# Tuning a minibinder against ribosomal RNA methyltransferase H

The target was ribosomal RNA large subunit methyltransferase H from Amygdalobacter.

Target sequence: MQVQIVAVGSVKEKYILTGISDFQKRLRRFCNLSIVEITAQPDQMEARRALKIEADLIRQKWLTKAYKVALTPHGKELSSEELAAKLPKWLEQGNSELTLIIGSSRGLAADIIKECQATWAFGPLTLTHGVARFIAIEQIYRAYKINANEAYHK

Starting binder: SLEEEIVALAARAFREGESNGDFFRKLGYRLKERKPDRARRRRIARALERFFSRNGEPLMAALYASLLQ

Co-folded model of the target and the binder:
Amino acid sequence: MQVQIVAVGSVKEKYILTGISDFQKRLRRFCNLSIVEITAQPDQMEARRALKIEADLIRQKWLTKAYKVALTPHGKELSSEELAAKLPKWLEQGNSELTLIIGSSRGLAADIIKECQATWAFGPLTLTHGVARFIAIEQIYRAYKINANEAYHK
Amino acid sequence: SLEEEIVALAARAFREGESNGDFFRKLGYRLKERKPDRARRRRIARALERFFSRNGEPLMAALYASLLQ
């Protein structure tokens, strides 16, 4: 089982990096989780051009035959239980490979979203790209715990 | 108060083992509905920070300290 996160930009906040590392360690017994960072384009660059360059970089890095899910504010909101139900189906359809795509503050190019088989959102609270990355990993871990019928750390 | 309501929501989520993603979704809808001003949002952030600090969740405490400001 391969779960890949392709995320635009870097995370500088130490507490976020610590949280991501902790969940990635916990996930090792469930799947092979990898995180690939895409270089964010400068903020002064025109948005359409920045998104196009980032889209090309995303395509170079994503698992081409994986099931692809775009994390976008207008995507499908999923409870932990709904995600747990969907996760094995996504992996089956992607031949045991899943790619999650997280954009910059500009979001993702429409072409990238269209190339994905599903969209996912965390609700109406605006999250930085670093927090979004952390929550995505935590939700995947929670989904595996639900499917294994294990208590979510209590 | 709204701060107290939100801490109660967090406490329930914590007791029930609800994920951070599920709580973020609930919090987001409560804030969209109640539309607190900046001063109220700061008080909510402090209340959540204190709750998570007391409950051995320093990462979440730091997150809420910065997120709602």

Every structure and binding outcome here comes from prediction, and nothing was measured.

## 1. Position 22

The first variant put asparagine in place of the binder's Asp22, which hydrogen-bonded to the backbone and side chain of target Ser80, close to the negative Glu81. Predicted binding was far weaker than for the starting design, which remained the reference, meaning the best design so far.

The variant could not be placed reliably on the target. Removing a charge beside Glu81 might seem attractive, but the carboxylate probably mattered more as a hydrogen-bond acceptor for Ser80.

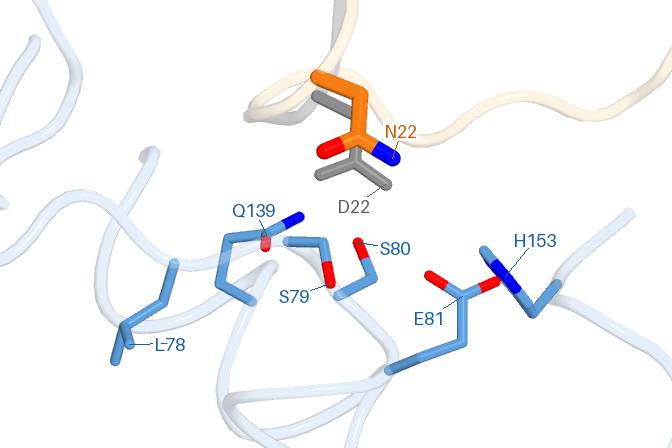
Asparagine in place of Asp22 near target Ser80 and Glu81, with the old side chain gray, the new one orange and target residues blue. Dashes in these pictures mark polar contacts in a single prediction; the discussion ignores those that don't recur across predictions.

## 2. Position 20

The binder's Asn20 lay against target Glu138 and made a backbone hydrogen bond to it. With glutamine in place of Asn20, predicted binding was about the same, and the reference stood.

Gln20 kept both interactions, although binder Leu67 slipped off target Leu125. A bond made through the backbone can plausibly survive a modest change of side chain.

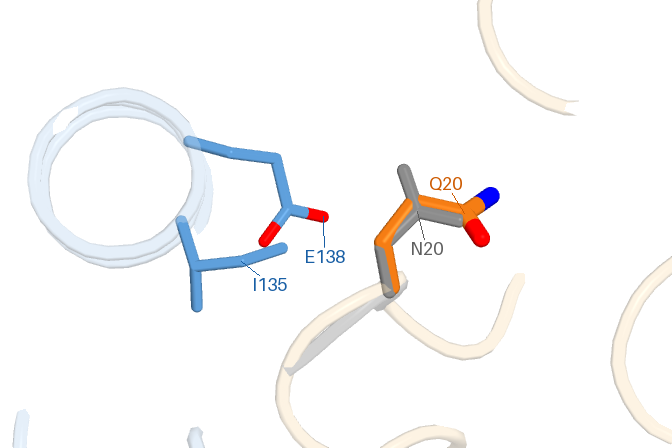
Glutamine in place of Asn20, with target Ile135 and Glu138.

## 3. Positions 17 and 19

This variant combined alanine in place of Gly17 with histidine in place of Ser19, both in a binder loop. Gly17 had made a backbone hydrogen bond to target Arg142, while Ser19 rested on that arginine and hydrogen-bonded to target Ser80 and Gln139. Predicted binding weakened sharply, and both mutations were dropped.

The new residues only grazed Arg142. Binder Phe24 gained contact with target Phe122, but binder Asn20 and Gly21 lost their backbone bonds to target Glu138, suggesting that the disturbance spread into the adjoining helix.

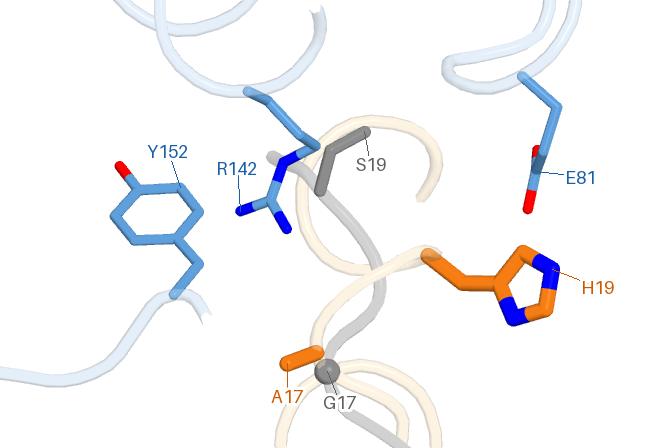
Histidine in place of Ser19 and alanine in place of Gly17 near target Glu81, Arg142 and Tyr152, with the old binder overlaid on the new pose.

## 4. Position 28

Next came isoleucine in place of Gly28, a residue in the binder's second helix that just brushed target Pro124 and Leu125. The result was much weaker predicted binding, so glycine stayed.

No dependable pose emerged. The glycine may let the helix lie close to this target loop, leaving no room for a branched side chain.

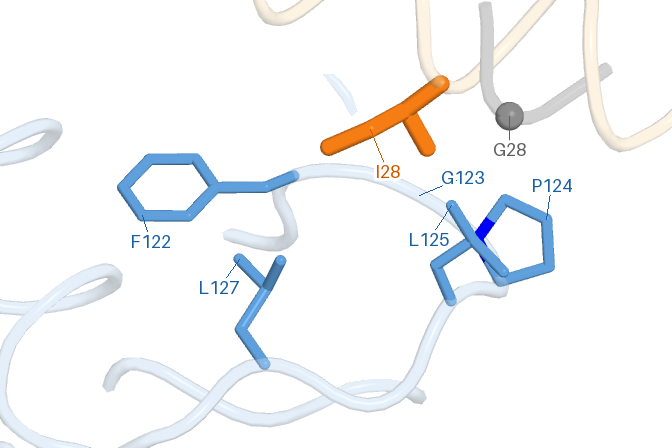
Isoleucine in place of Gly28, beside target Phe122, Pro124 and Leu125.

## 5. Positions 22 and 67

Histidine in place of Asp22 was paired with tyrosine in place of Leu67. The aspartate had bonded to target Ser80, and the leucine had nestled against target Leu125 and Leu127. Predicted binding fell a long way, and the pair was discarded.

The modelled complex was too uncertain to interpret. Losing Asp22 could have been enough, as variant 1 suggested, so the tyrosine's own effect remained unknown.

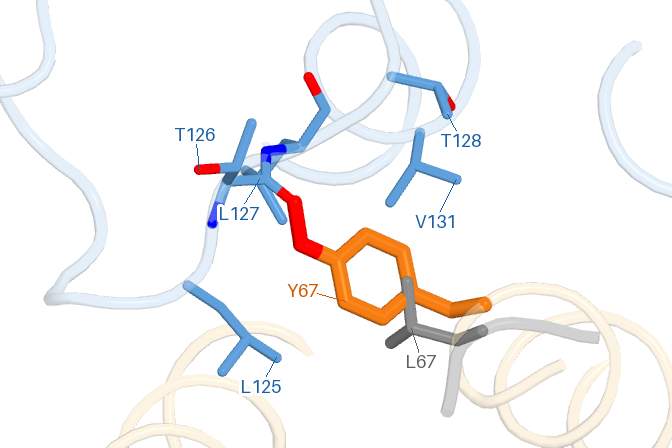
Tyrosine in place of Leu67, with target Leu125, Leu127 and Val131.

## 6. Position 20

Here the mutation was histidine in place of Asn20, the binder residue lying against target Glu138. Predicted binding hardly moved, leaving the reference unchanged.

Like glutamine, histidine preserved the packing and backbone bond with Glu138, while binder Leu67 lost touch with target Leu125. The position seemed to tolerate polar side chains of different shapes.

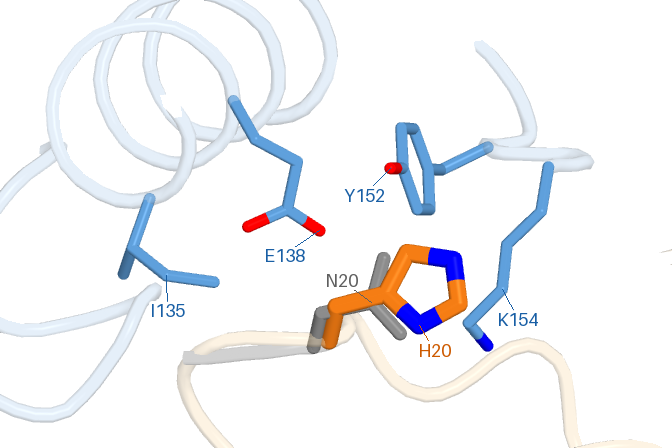
Histidine in place of Asn20, near target Glu138, Tyr152 and Lys154.

## 7. Position 21

The backbone of binder Gly21 hydrogen-bonded to target Glu138 and Gln139. Phenylalanine in place of Gly21 gave weaker predicted binding and was not kept.

The ring found target Phe122, Ile135 and Gln139, and binder Arg25 gained a salt bridge to target Glu77. However, the backbone bonds at position 21 disappeared, as did binder Asn20's hold on Glu138. The extra bulk probably pushed the start of the helix away from its polar partners.

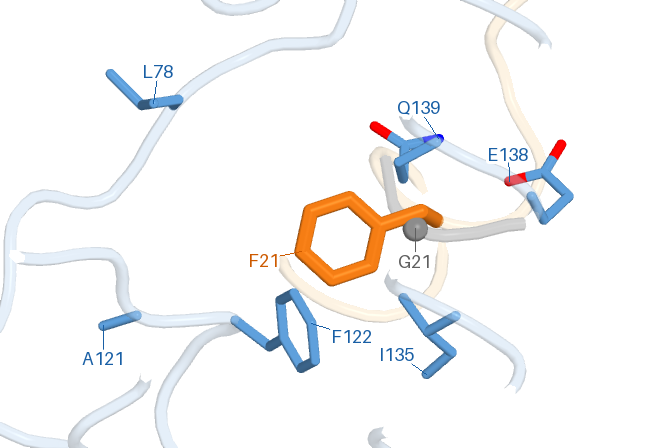
Phenylalanine in place of Gly21, among target Phe122, Ile135, Glu138 and Gln139.

## 8. Positions 22 and 28

The binder received serine in place of Asp22, the partner of target Ser80, and methionine in place of Gly28, which skimmed target Pro124 and Leu125. Predicted binding was far weaker, and neither was retained.

There was no trustworthy pose to examine. Both positions had already proved sensitive on their own, so either mutation could have been responsible.

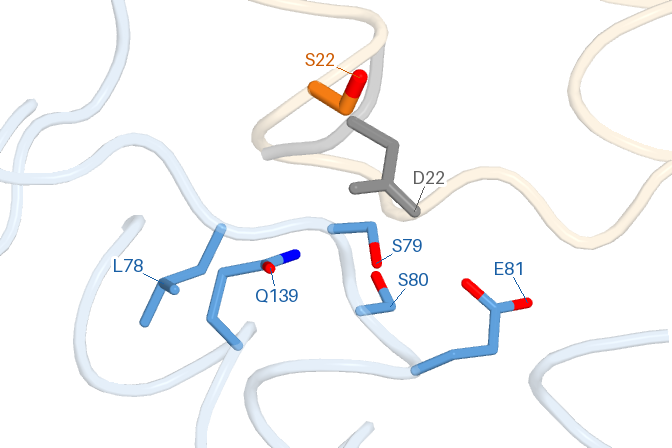
Serine in place of Asp22, near target Ser79, Ser80 and Glu81.

## 9. Positions 17 and 67

This variant had valine in place of Gly17, whose backbone bonded to target Arg142, and lysine in place of Leu67, which touched target Leu125 and Leu127. A large drop in predicted binding left the reference as it was.

No convincing arrangement was found. Valine could have strained the loop, and a charged lysine would suit a leucine patch poorly, but their effects could not be separated.

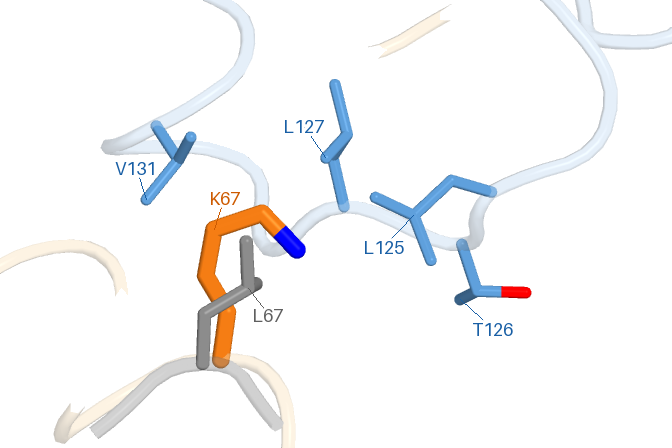
Lysine in place of Leu67, facing target Leu125, Leu127 and Val131.

## 10. Position 17

Alanine in place of Gly17 was now tested alone, at the binder's backbone link to target Arg142. Predicted binding came out weaker, and the glycine was retained.

The hydrogen bond gave way to glancing contacts with target Arg142, Tyr152 and Lys154, while binder Leu27 settled against target Leu125. The loop may need a backbone shape that glycine adopts most easily. The loss was smaller than in variant 3, suggesting that His19 had added to the damage there.

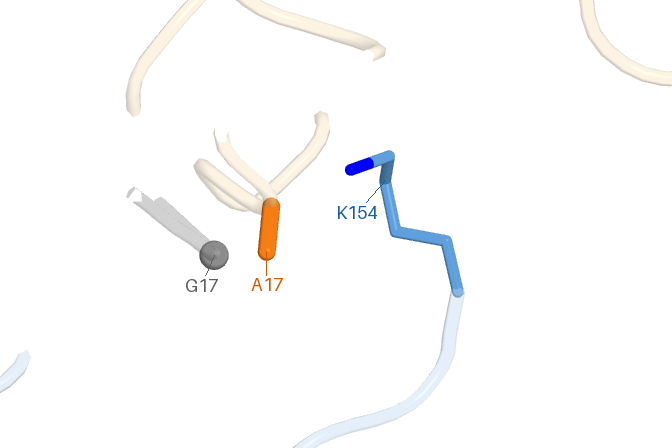
Alanine in place of Gly17, with target Lys154.

## 11. Positions 19 and 63

Arginine in place of Ser19 came together with isoleucine in place of Leu63. The serine had bonded to target Ser80 and Gln139, and the leucine had leaned on target Val131. The pair weakened predicted binding and was set aside.

Ile63 touched both Val131 and target Phe134. Arg19 lay against target Lys154 without the serine's bonds, and binder residues 20 to 22 also lost hydrogen bonds. This resembled variant 3 and pointed toward position 19, although neither mutation was tested alone.

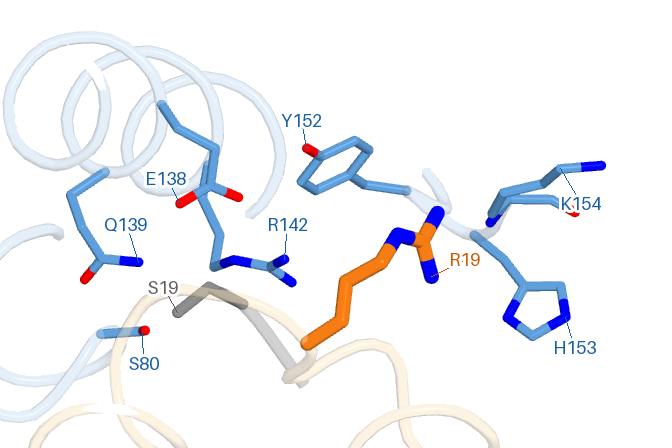
Arginine in place of Ser19, near target Ser80, Gln139, Arg142 and Lys154.

## 12. Positions 17 and 25

The mutations were methionine in place of Gly17, which bonded to target Arg142, and phenylalanine in place of Arg25, which lay along target Glu77. Predicted binding was much weaker, so the reference held.

The binder's placement became uncertain. Even alanine had been unfavorable at position 17, and phenylalanine also removed a positive charge beside a glutamate, so both were plausible causes.

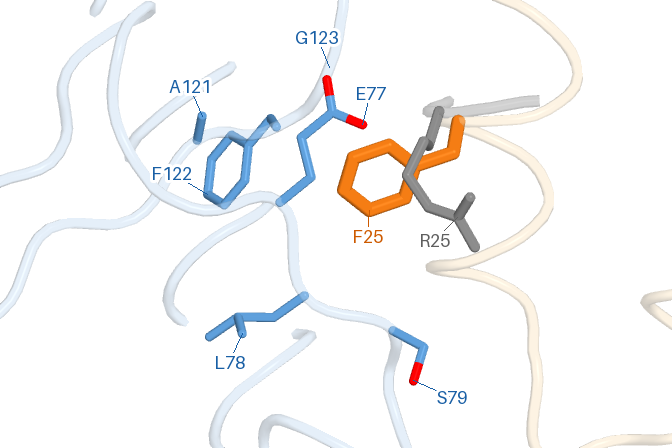
Phenylalanine in place of Arg25, near target Glu77, Ser79 and Phe122.

## 13. Position 68

The binder's Leu68 made only slight contact with target Leu125. Valine in place of Leu68 left predicted binding essentially unchanged and was not adopted.

The shorter side chain had no consistent target partner, suggesting that this position contributed little to the interface.

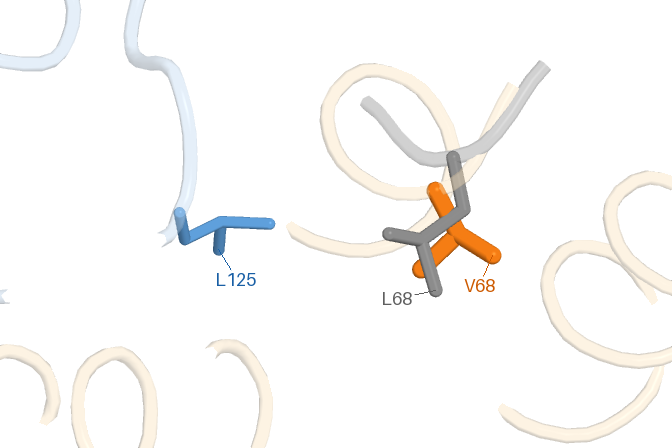
Valine in place of Leu68, with target Leu125.

## 14. Position 29

Binder Tyr29 hydrogen-bonded to target Glu77 and rested against both Glu77 and Pro124. With histidine in place of Tyr29, predicted binding was stronger, and this variant became the reference.

His29 kept the same interactions. Binder Arg25 gained contact with target Ser79, while binder Leu67 left target Leu125. The smaller ring may have fitted more comfortably while still donating a hydrogen bond, but the contacts did not clearly explain the gain.

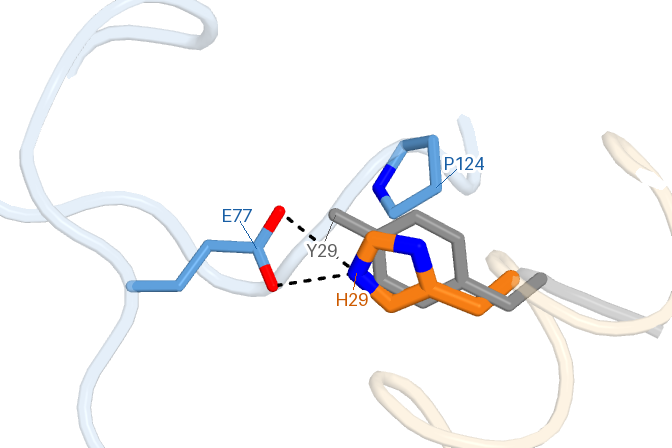
Histidine in place of Tyr29, beside target Glu77 and Pro124.

## 15. Positions 59 and 66

On the His29 reference, the fourth helix received phenylalanine in place of Leu59 and glutamate in place of Ser66. The leucine had touched target Tyr15 and Phe134, while the serine only brushed Tyr15 in this reference. Predicted binding became far stronger, and both mutations were carried forward in a new reference.

Phe59 met the same aromatic pair, perhaps with a better-matched surface. Glu66 hydrogen-bonded to target Tyr15 and Thr128 and rested against the threonine, despite the nearby negative charge of target Glu13. Binder Leu67 also returned to target Leu125, and binder Phe14 reached target Lys154. Either mutation, or both, could have driven the gain.

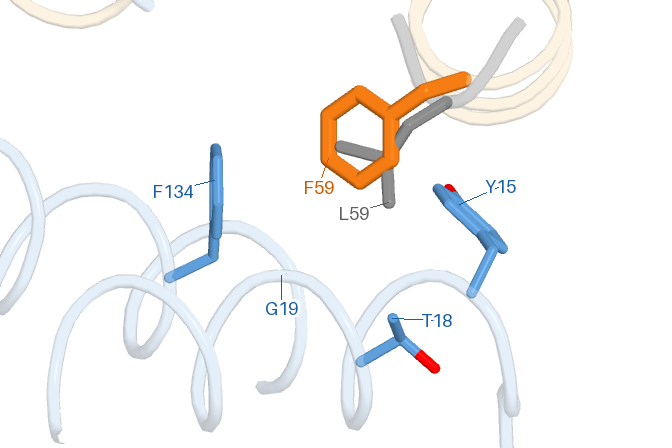
Phenylalanine in place of Leu59, with target Tyr15, Thr18, Gly19 and Phe134.

## 16. Positions 27 and 31

Binder Leu27 and Leu31 each touched target Leu125 only lightly. Valine in place of Leu27 together with valine in place of Leu31 made predicted binding far weaker than the reference, and both leucines stayed.

Val31 lay against Leu125, while Val27 had no lasting target contact. Contacts shifted elsewhere too, with binder Leu63 leaving target Tyr15 and binder Glu66 losing its packing on target Thr128. The leucines may have supported the binder's own fold, since valine is smaller and less suited to helices.

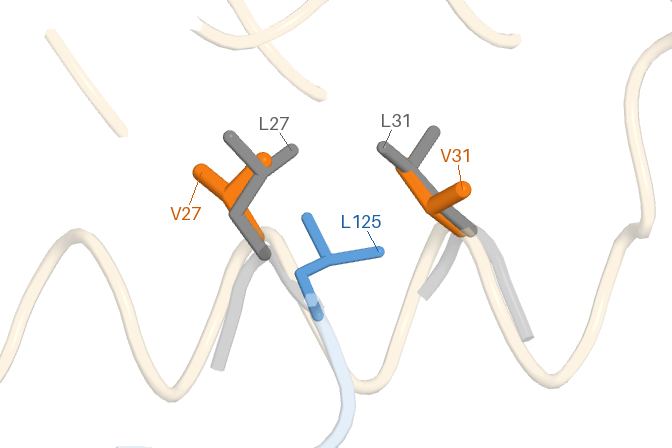
Valine in place of Leu27 and of Leu31, with target Leu125.

## 17. Position 20

In the reference, binder Asn20 lay against target Glu138 and bonded to it through both backbone and side chain. Phenylalanine in place of Asn20 led to weaker predicted binding and was dropped.

The ring touched target Phe23, Phe134 and Glu138 and kept the backbone bond, but could not make the side-chain one. Binder Glu66 and Leu67 also lost packing against target Thr128 and Leu125, respectively. Given the earlier tolerance of glutamine and histidine, a polar residue seemed to suit this spot better.

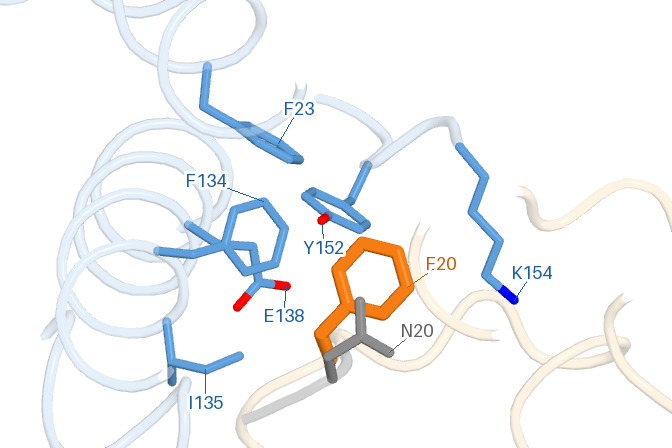
Phenylalanine in place of Asn20, near target Phe23, Phe134 and Glu138.

## 18. Position 62

This variant put lysine in place of Ala62, a small binder residue against target Tyr15. Predicted binding weakened, so alanine remained.

Lys62 still touched Tyr15, but its neighbors rearranged. Binder Leu63 traded Tyr15 for target Phe134, and binder Glu66 shifted its packing from target Thr128 to Tyr15. The long side chain may have nudged the helix out of a better fit.

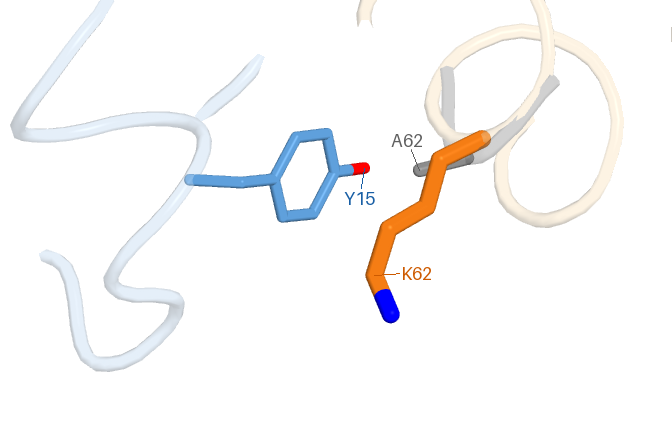
Lysine in place of Ala62, against target Tyr15.

## The resulting design

The best design was variant 15, with histidine in place of Tyr29, phenylalanine in place of Leu59 and glutamate in place of Ser66. Its interface was modelled with confidence, and its predicted binding was far stronger than at the start.

Final binder: SLEEEIVALAARAFREGESNGDFFRKLGHRLKERKPDRARRRRIARALERFFSRNGEPFMAALYAELLQ

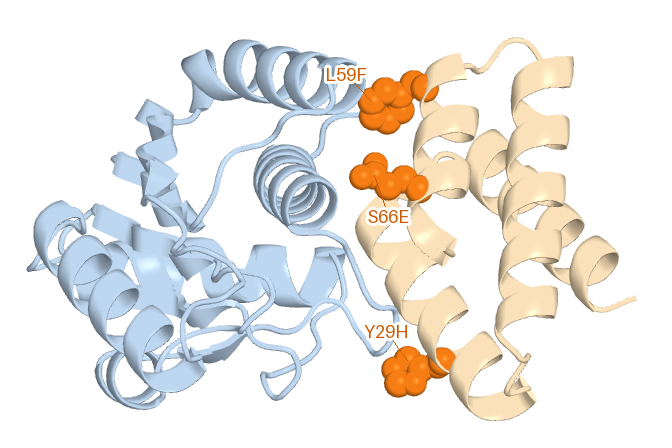
The whole final complex, with the target pale blue, the binder pale orange and the side chains that differ from the start as orange spheres.

## What this target wants

The predictions favored a close-fitting polar anchor at binder positions 19 to 22. That meant a small serine at 19 for target Ser80 and Gln139, a polar residue at 20 and glycine at 21 for target Glu138, and aspartate at 22 for Ser80. Further along, binder Arg25 lay beside target Glu77, where histidine at 29 was preferred to tyrosine.

Hydrophobic side chains carried much of the rest. Binder Phe24 and Leu67 covered target Leu125, and binder Leu63 met target Tyr15 and Val131. Around Tyr15, the predictions favored a small alanine at 62 and the combination of aromatic Phe59 with hydrogen-bonding Glu66.

They argued against enlarging binder Gly17, Gly21 or Gly28, replacing Asp22, or shortening Leu27 and Leu31 together. Binder Asp22 and Glu66 both sat near target glutamates in the best design, so a nearby like charge was not in itself a reason to remove a well-placed hydrogen-bond partner.